The target is the histidine-containing phosphotransfer protein from Papaver.

Target sequence: MQGTLIRQQYDELVRMRGVVGLDFIVNVLTTFCNDMDDIISKLETQHMMRHPYIRPKWIEKIKESSHYVGSDKVTEACNEYQKAKKQRKAAKCERALLQLRREFNHVKSEFLEIIELERKIIRIQLQGPDTPAESTGSSSPRQP

Starting nanobody, numbered sequentially along its chain: EVQLVESGGGLVQAGGSLRLSCVASGITIGNHLLAWYRQPPGNERDWVATIYDSLTKYADSVKGRFTVSRDNAKNTLYLQMNSLEPEDTATYYCWDFSRNIWGQGTLVTVSS

Predicted complex (target, then binder):
């Protein structure tokens, strides 16, 4: 199941939403997605420009940030890219970058779905009766 | 192997200041979503402050007195606590969202 750690972390995110507010959580997820997108785009640009080296801090940041998504596949793609770069195998570098982008886009799609669901929940609660809609919903939108 | 270790707690008089540290090992905290919580004696753990990248948020009870910050070069999260009150007495914990891990805590006692 892709994104399994994200699902387990969702309960903690909902608990934190109760104290920091939904808008803060949406801002965090949006910032995360934008930052990761930016770093991956920089790696792709360096590959297209045929730079002979990679900035190690960019790969390390992606690997550390992958824990937000719980995706071994993002980490695996990073490891394959580093390995292929050390071996100077350009075709393998390209394939690893394509896999990294694909896996991140999948995670980004899941985050966007979570953000949209959370916005719908808060809108219902602002309009709702004395009995909150949360009594009918789940704190975890995705379960294995 | 991944650990968060808090330090800097102690006994301080009301009106005083302390700076807590949370040193991470086994991970690079970078722009992680990190938080400080506190557990007053005999009570549940309460949220204090959260930081992600440049975004910060504080509990109303500490707003204006506490500042959360991060030093990526030292892989350390900080909580600067000013104008301390006896109600701030608690064990303070750092928490990393992505790994869902907690530190062991550091005790802060504020005497009147």
């Amino acid at each position: 199941m892709q994104g399994t750690l994200i699902r387990q972390q969702y309960d903690e995110l909902v608990r934190m939403r109760g104290v920091v507010g939904l808008d803060f959580i949406v801002n965090v997820l949006t910032t995360f997605c934008n930052d990761m997108d930016d770093i991956i785009s920089k790696l792709e640009t360096q590959h297209m420009m045929r730079h002979p080296y990679i900035r190690p801090k960019w790969i390390e940041k992606i690997k550390e940030s992958s824990h937000y998504v719980g995706s071994d596949k993002v980490t695996e793609a990073c490891n394959e890219y580093q390995k292929a770069k050390k071996q100077r195998k350009a075709a393998k570098c390209e394939r690893a970058l394509l896999q990294l982008r694909r896996e991140f886009n999948h995670v980004k799609s899941e985050f966007l779905e979570i953000i949209e669901l959370e916005r719908k929940i808060i809108r219902i609660q602002l309009q709702g009766p004395d009995t909150p809609a949360e009594s009918t919903g789940s704190s975890s939108p995705r379960q294995p | 192997e991944v650990q968060l270790v808090e330090s800097g707690g102690g006994l301080v008089q009301a009106g005083g200041s302390l700076r807590l540290s949370c040193v991470a090992s086994g991970i690079t905290i970078g722009n992680h979503l990190l938080a400080w919580y506190r557990q007053p004696p005999g009570n549940e753990r309460d949220w204090v402050a959260t930081i992600y990248d440049s975004l910060t948020k504080y509990a109303d009870s500490v707003k204006g007195r506490f500042t959360v910050s991060r030093d990526n070069a030292k892989n350390t999260l900080y909580l600067q606590m000013n104008s301390l009150e006896p109600e701030d007495t608690a064990t303070y914990y750092c928490w990393d969202f992505s790994r869902n891990i907690w530190g062991q805590g550091t005790l802060v006692t504020v005497s009147s």

Every structure and every change in binding described here comes from prediction, with nothing measured.

## Design 1: N100R

Asn100, in the binder's CDR3, only grazes the target's Glu12. What does the swap N100R do?

It is predicted to improve binding, and this design becomes the baseline. The binder shifts: its His32 gains a hydrogen bond to target Glu64, its Leu33 and Phe97 reach target Met16, and Phe97 leaves target Gln9 and Leu13. Arg100 itself lies near the like-charged target Arg15, so its own contacts do not explain the gain.

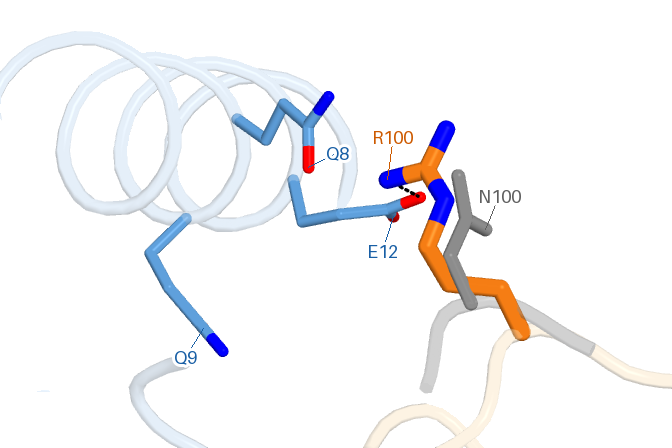
N100R, with the old side chain in gray, the new one in orange, and target Gln8, Gln9 and Glu12 in blue. The close-ups each come from a single predicted structure, whose polar contacts are dashed; a bond that most other predictions lack is treated as absent in the text.

## Design 2: K57E

Lys57 in CDR2 rests against target Val20 and Phe24 and hydrogen-bonds to the Val20 backbone. How does reversing its charge with K57E fare?

Predicted affinity decreases sharply, and no reliable binding geometry emerges. Glutamate cannot donate that hydrogen bond, and the target's nearby Asp23 may repel it.

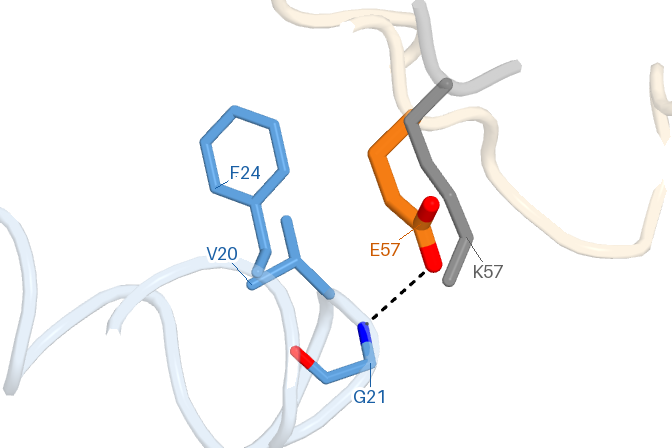
K57E beside target Val20, Gly21 and Phe24.

## Design 3: N31S

Asn31 in CDR1 hydrogen-bonds to target Ser65. What follows from shortening it with N31S?

The design ranks about level with the baseline and is not kept. Ser31 bonds through its backbone to target Glu64. Binder Arg100 gains a hydrogen bond to target Gln8, while binder Arg99 loses its salt bridge to Glu64, so the polar exchanges may simply cancel.

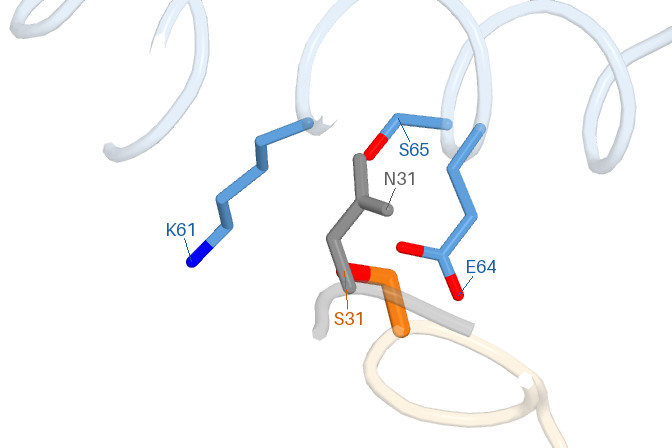
N31S with target Lys61, Glu64 and Ser65.

## Design 4: N31I, D53R and A59Q

Binder Asn31 still bonds to target Ser65. In CDR2, Asp53 sits near the target's similarly charged Asp35, and Ala59 has no lasting contact. What do N31I, D53R and A59Q do together?

They bring a predicted gain, and all three enter the baseline. Ile31 lies against target Lys61 and Glu64, Arg53 meets target Thr31 and forms a salt bridge with Asp35, and Gln59 finds no regular partner. Turning repulsion into attraction is a plausible reason, though no single swap can be credited.

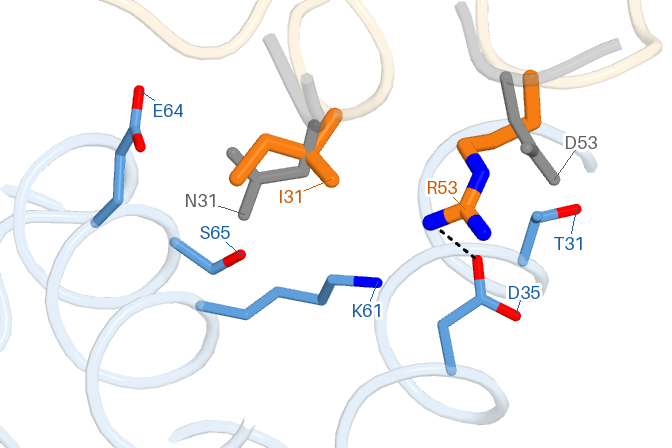
N31I and D53R among target Thr31, Asp35, Lys61, Glu64 and Ser65.

## Design 5: F97L

Phe97 in CDR3 leans on target Met16. Does removing its ring with F97L matter?

Predicted affinity hardly moves, so Phe97 stays. Leu97 touches target Glu12, Leu13, Met16 and Tyr68, while binder Tyr52 loses target Phe32. An aliphatic side chain seems to serve about as well as an aromatic one here.

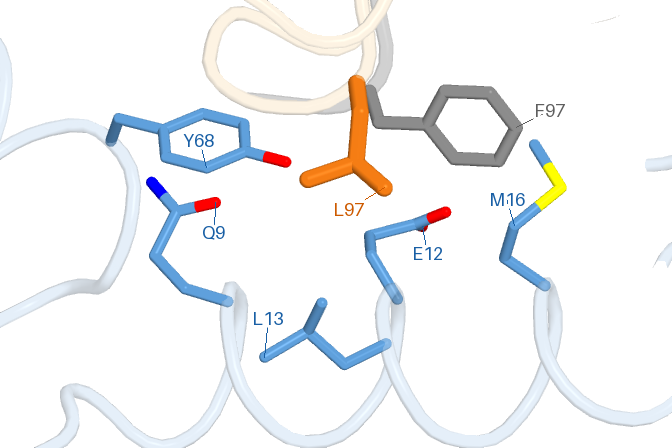
F97L with target Glu12, Leu13, Met16 and Tyr68.

## Design 6: S98A

Ser98 in CDR3 sits against target Tyr68. What happens when S98A removes its hydroxyl?

The calculation shows no clear preference, and the baseline stands. Ala98 only brushes target Gln9, which suggests that the serine's contact with Tyr68 contributes little.

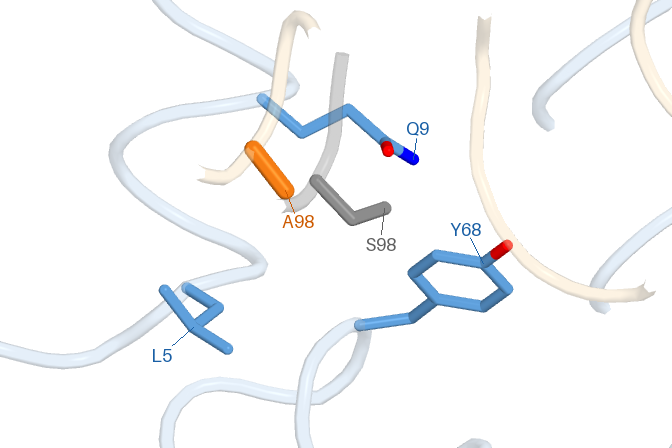
S98A near target Leu5, Gln9 and Tyr68.

## Design 7: I27P, T50L and L55G

Ile27 in CDR1 contacts target Tyr68. In CDR2, Thr50 touches target Phe24, and Leu55 covers target Phe24, Asn27 and Val28. How do I27P, T50L and L55G fare together?

The design ranks far worse, and its position on the target is uncertain. Proline could distort CDR1, leucine could crowd Phe24, and glycine gives up a hydrophobic side chain. Their effects cannot be separated.

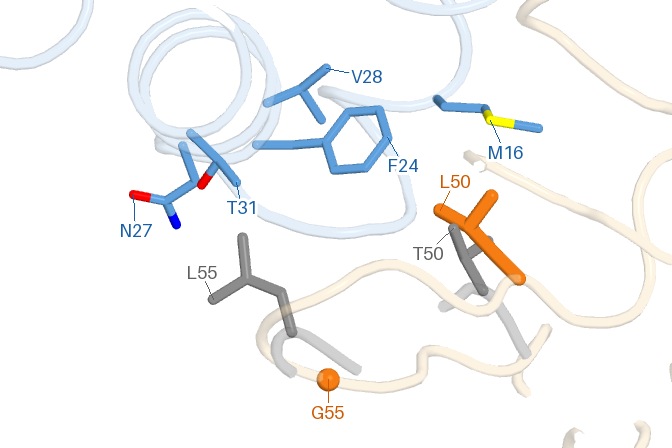
T50L and L55G with target Met16, Phe24, Asn27 and Val28.

## Design 8: F97Y

The binder's Phe97 contacts target Met16. What does adding a hydroxyl with F97Y change?

Predicted binding is about the same, and the swap is set aside. The binder shifts, but Tyr97 stays on Met16. As with leucine, keeping some nonpolar bulk appears to be enough.

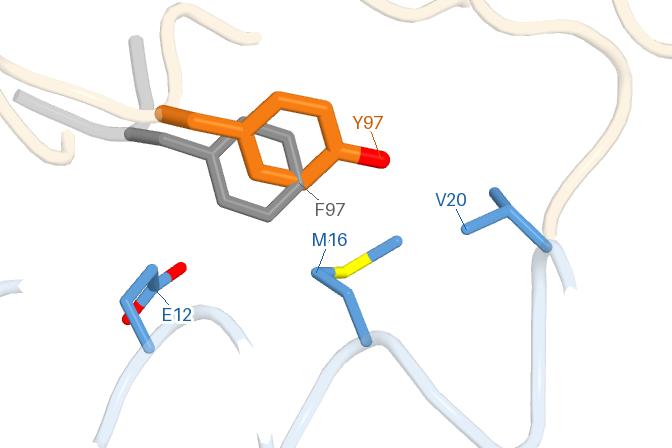
F97Y beside target Glu12, Met16 and Val20.

## Design 9: Y52W

Tyr52 in CDR2 lies on a helical patch formed by target Val28, Thr31 and Phe32. What comes of enlarging its ring with Y52W?

The swap is predicted to impair binding severely, and the complex can no longer be modelled with confidence. The indole is probably too bulky for the space against this helix.

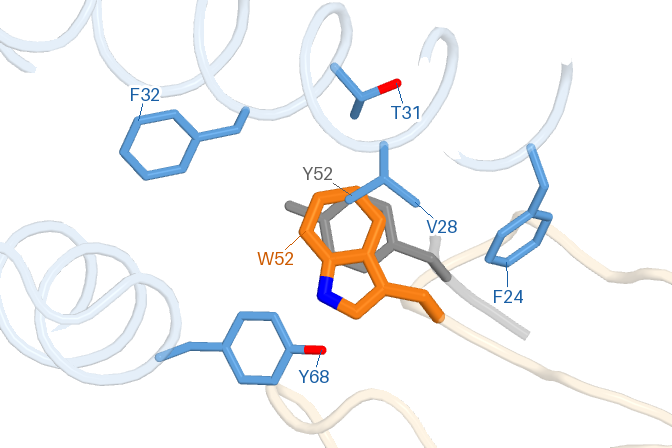
Y52W with target Val28, Thr31, Phe32 and Tyr68.

## Design 10: Y52F

Binder Tyr52 remains against target Val28, Thr31 and Phe32. What comes of removing its hydroxyl with Y52F?

Predicted affinity increases greatly, making this the baseline. Phe52 keeps the same partners, but the binder resettles: its Leu33 reaches target Met16 and Val28 and makes a backbone hydrogen bond to target Tyr68, while its Thr28 and His32 lose their bonds to target Glu64. The hydroxyl was likely costly to bury in this largely nonpolar patch.

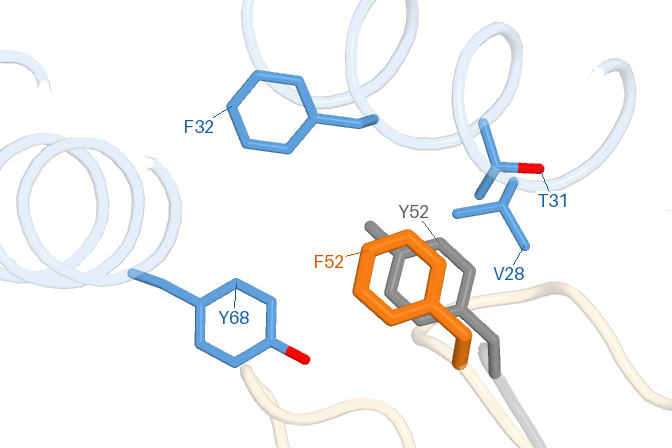
Y52F with target Val28, Thr31, Phe32 and Tyr68.

## Design 11: F52Y, R53K and S54T

In CDR2, Phe52 covers target Val28, Thr31 and Phe32, and Ser54 skims Thr31. Between them, Arg53 now touches Phe32, forms a salt bridge with target Asp35 and hydrogen-bonds to target Ser65. What is the effect of F52Y, R53K and S54T?

The result is a predicted loss. Tyr52 holds the same patch, Lys53 keeps the salt bridge but loses Phe32 and Ser65, and Thr54 makes no lasting contact. Binder Leu33 also leaves target Met16 and Val28. Design 10 points to the restored hydroxyl, though lysine's more limited bonding may contribute.

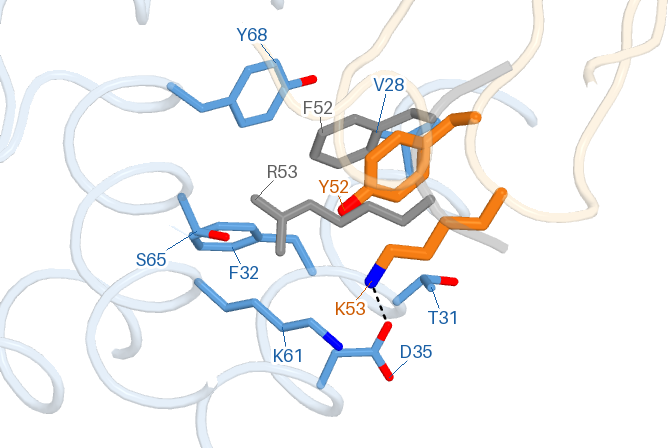
F52Y and R53K among target Val28, Thr31, Phe32, Asp35 and Ser65.

## Design 12: T50K

Thr50 in CDR2 rests on target Phe24. How does the longer, charged side chain of T50K fare?

It is strongly disfavored by the calculation, which finds no dependable arrangement of the complex. Lysine probably forces bulk and charge into a tight hydrophobic spot. Limited room would also fit design 7, although leucine came with other swaps there.

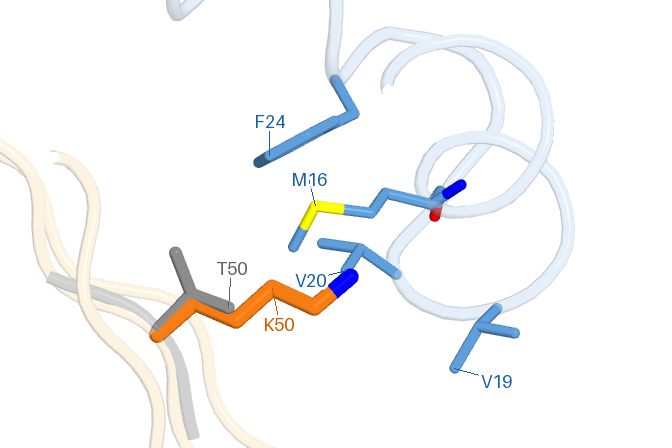
T50K laid onto the baseline's pose, with target Met16, Val19, Val20 and Phe24.

## Design 13: S98A

In the present baseline, binder Ser98 touches target Tyr68 and makes a backbone hydrogen bond to target Gln9. What does S98A do in this setting?

Predicted affinity is again essentially unchanged, and serine stays. Ala98 has only glancing contact with Gln9 and Tyr68. Either the lost bond matters little or small rearrangements elsewhere offset it.

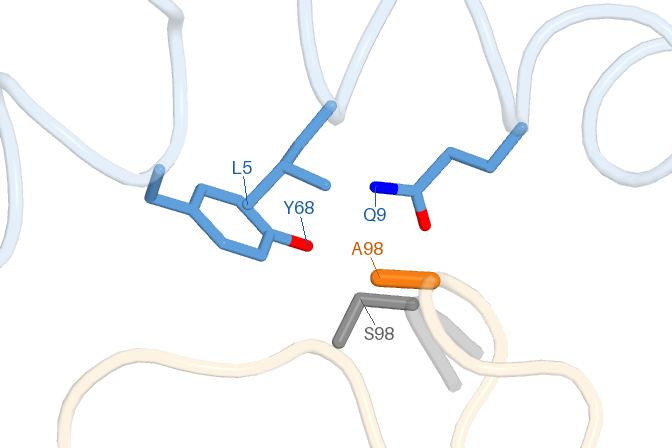
S98A beside target Leu5, Gln9 and Tyr68.

## Design 14: S98N

With binder Ser98 still engaging target Gln9 and Tyr68, what does the larger amide of S98N bring?

The design ranks about the same and is not carried forward. Asn98 keeps Tyr68 but lacks the bond to Gln9. Taken with alanine, this suggests that the position accepts various small side chains.

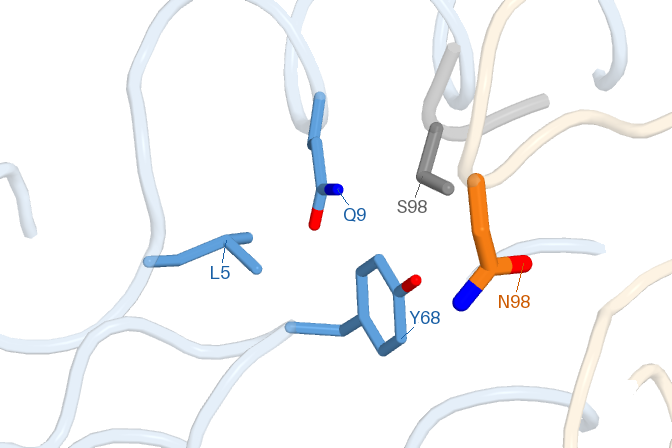
S98N with target Leu5, Gln9 and Tyr68.

## Design 15: W95R

Trp95 in CDR3 lies across target Glu12 and Met16. What happens when W95R trades its ring for a charge?

There is no appreciable predicted change, and Trp95 is retained. Arg95 forms a salt bridge with Glu12 but leaves Met16 and approaches target Arg15. The new attraction may be balanced by repulsion and lost packing.

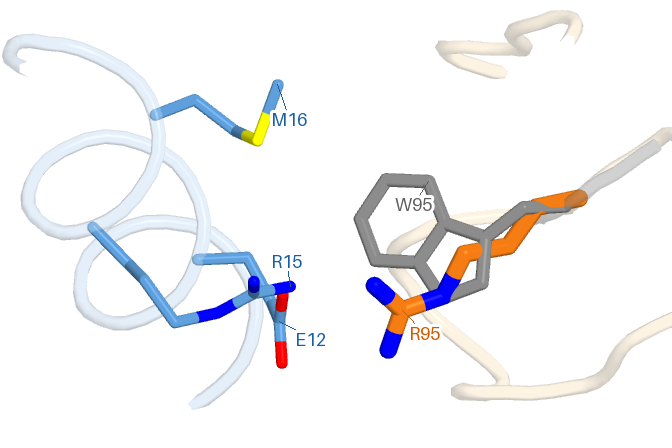
W95R near target Glu12, Arg15 and Met16.

## Design 16: T28Y, R53L and S54Y

Thr28 in CDR1 grazes target Glu64, and Ser54 in CDR2 grazes target Thr31. Binder Arg53 engages target Phe32, Asp35 and Ser65. How do T28Y, R53L and S54Y fare?

They give a large predicted loss, with no trustworthy placement of the binder. Leucine can make neither the salt bridge nor the hydrogen bond of arginine, and the tyrosines may crowd the interface edge. Any of the three could be responsible.

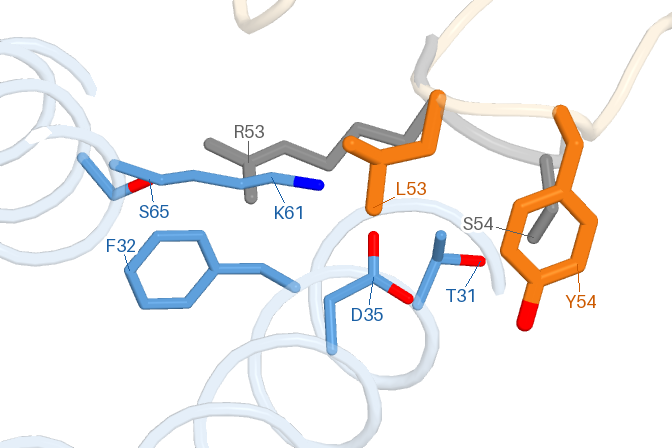
R53L and S54Y laid onto the baseline's pose, with target Thr31, Phe32, Asp35 and Ser65.

## Design 17: T28A, L33I and S98A

In CDR1, Thr28 brushes target Glu64, while Leu33 contacts target Met16 and Val28 and bonds through its backbone to target Tyr68. Binder Ser98 meets target Gln9 and Tyr68. What follows from T28A, L33I and S98A?

Predicted affinity decreases steeply. The binder shifts, and Ile33 keeps Val28 but trades Met16 and Tyr68 for Gln9. Ala28 skims Glu64 and Tyr68, Ala98 meets target Leu5 and Gln9, and binder Trp95 loses target Glu12 and Met16. Since S98A alone is neutral, suspicion falls on the other swaps or the combination, perhaps because isoleucine branches close to the backbone.

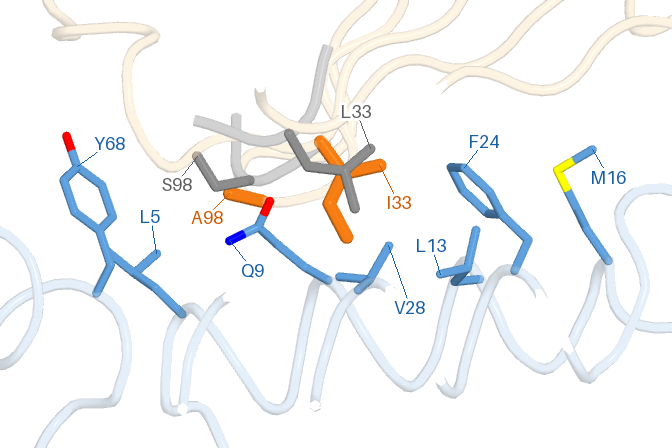
L33I and S98A among target Leu5, Gln9, Met16, Val28 and Tyr68.

## What the target asks of a binder

Design 10 is the best overall. It carries N31I, Y52F, D53R, A59Q and N100R, and is predicted to bind far better than the starting nanobody, with a confidently modelled interface.

Final sequence: EVQLVESGGGLVQAGGSLRLSCVASGITIGIHLLAWYRQPPGNERDWVATIFRSLTKYQDSVKGRFTVSRDNAKNTLYLQMNSLEPEDTATYYCWDFSRRIWGQGTLVTVSS

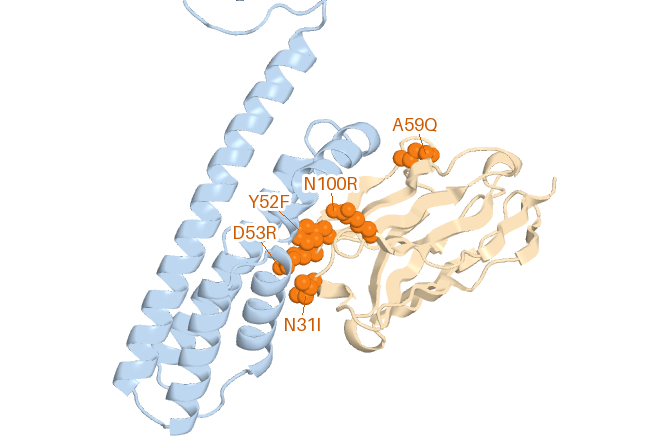
The whole final complex, with the target in pale blue, the binder in pale orange, and the side chains that differ from the start as orange spheres.

The predictions favor a closely fitted nonpolar center. The clearest preference is for phenylalanine at binder position 52, against target Val28, Thr31 and Phe32. Around it, binder Leu33 covers target Met16 and Val28, the small Thr50 meets target Phe24, Leu55 lies on target Asn27 and Val28, and framework Trp47 covers target Val19 and Val20. The two leucines are changed only alongside other residues and Trp47 is never changed, so their individual importance is less certain.

Beside this center, the calculation favors positive side chains facing the target's acids: binder Arg53 at Asp35 and binder Lys57 at Asp23. CDR3 is more permissive, accepting tryptophan or arginine at 95, phenylalanine, leucine or tyrosine at 97, and small residues at 98. Arginine is favored over asparagine at 100, for no clear structural reason.

The predictions argue against a hydroxyl or a larger ring at binder position 52, a long charged residue at 50 and an acid at 57. They also disfavor the combined swaps that replace the binder's Leu33, Arg53 or Leu55.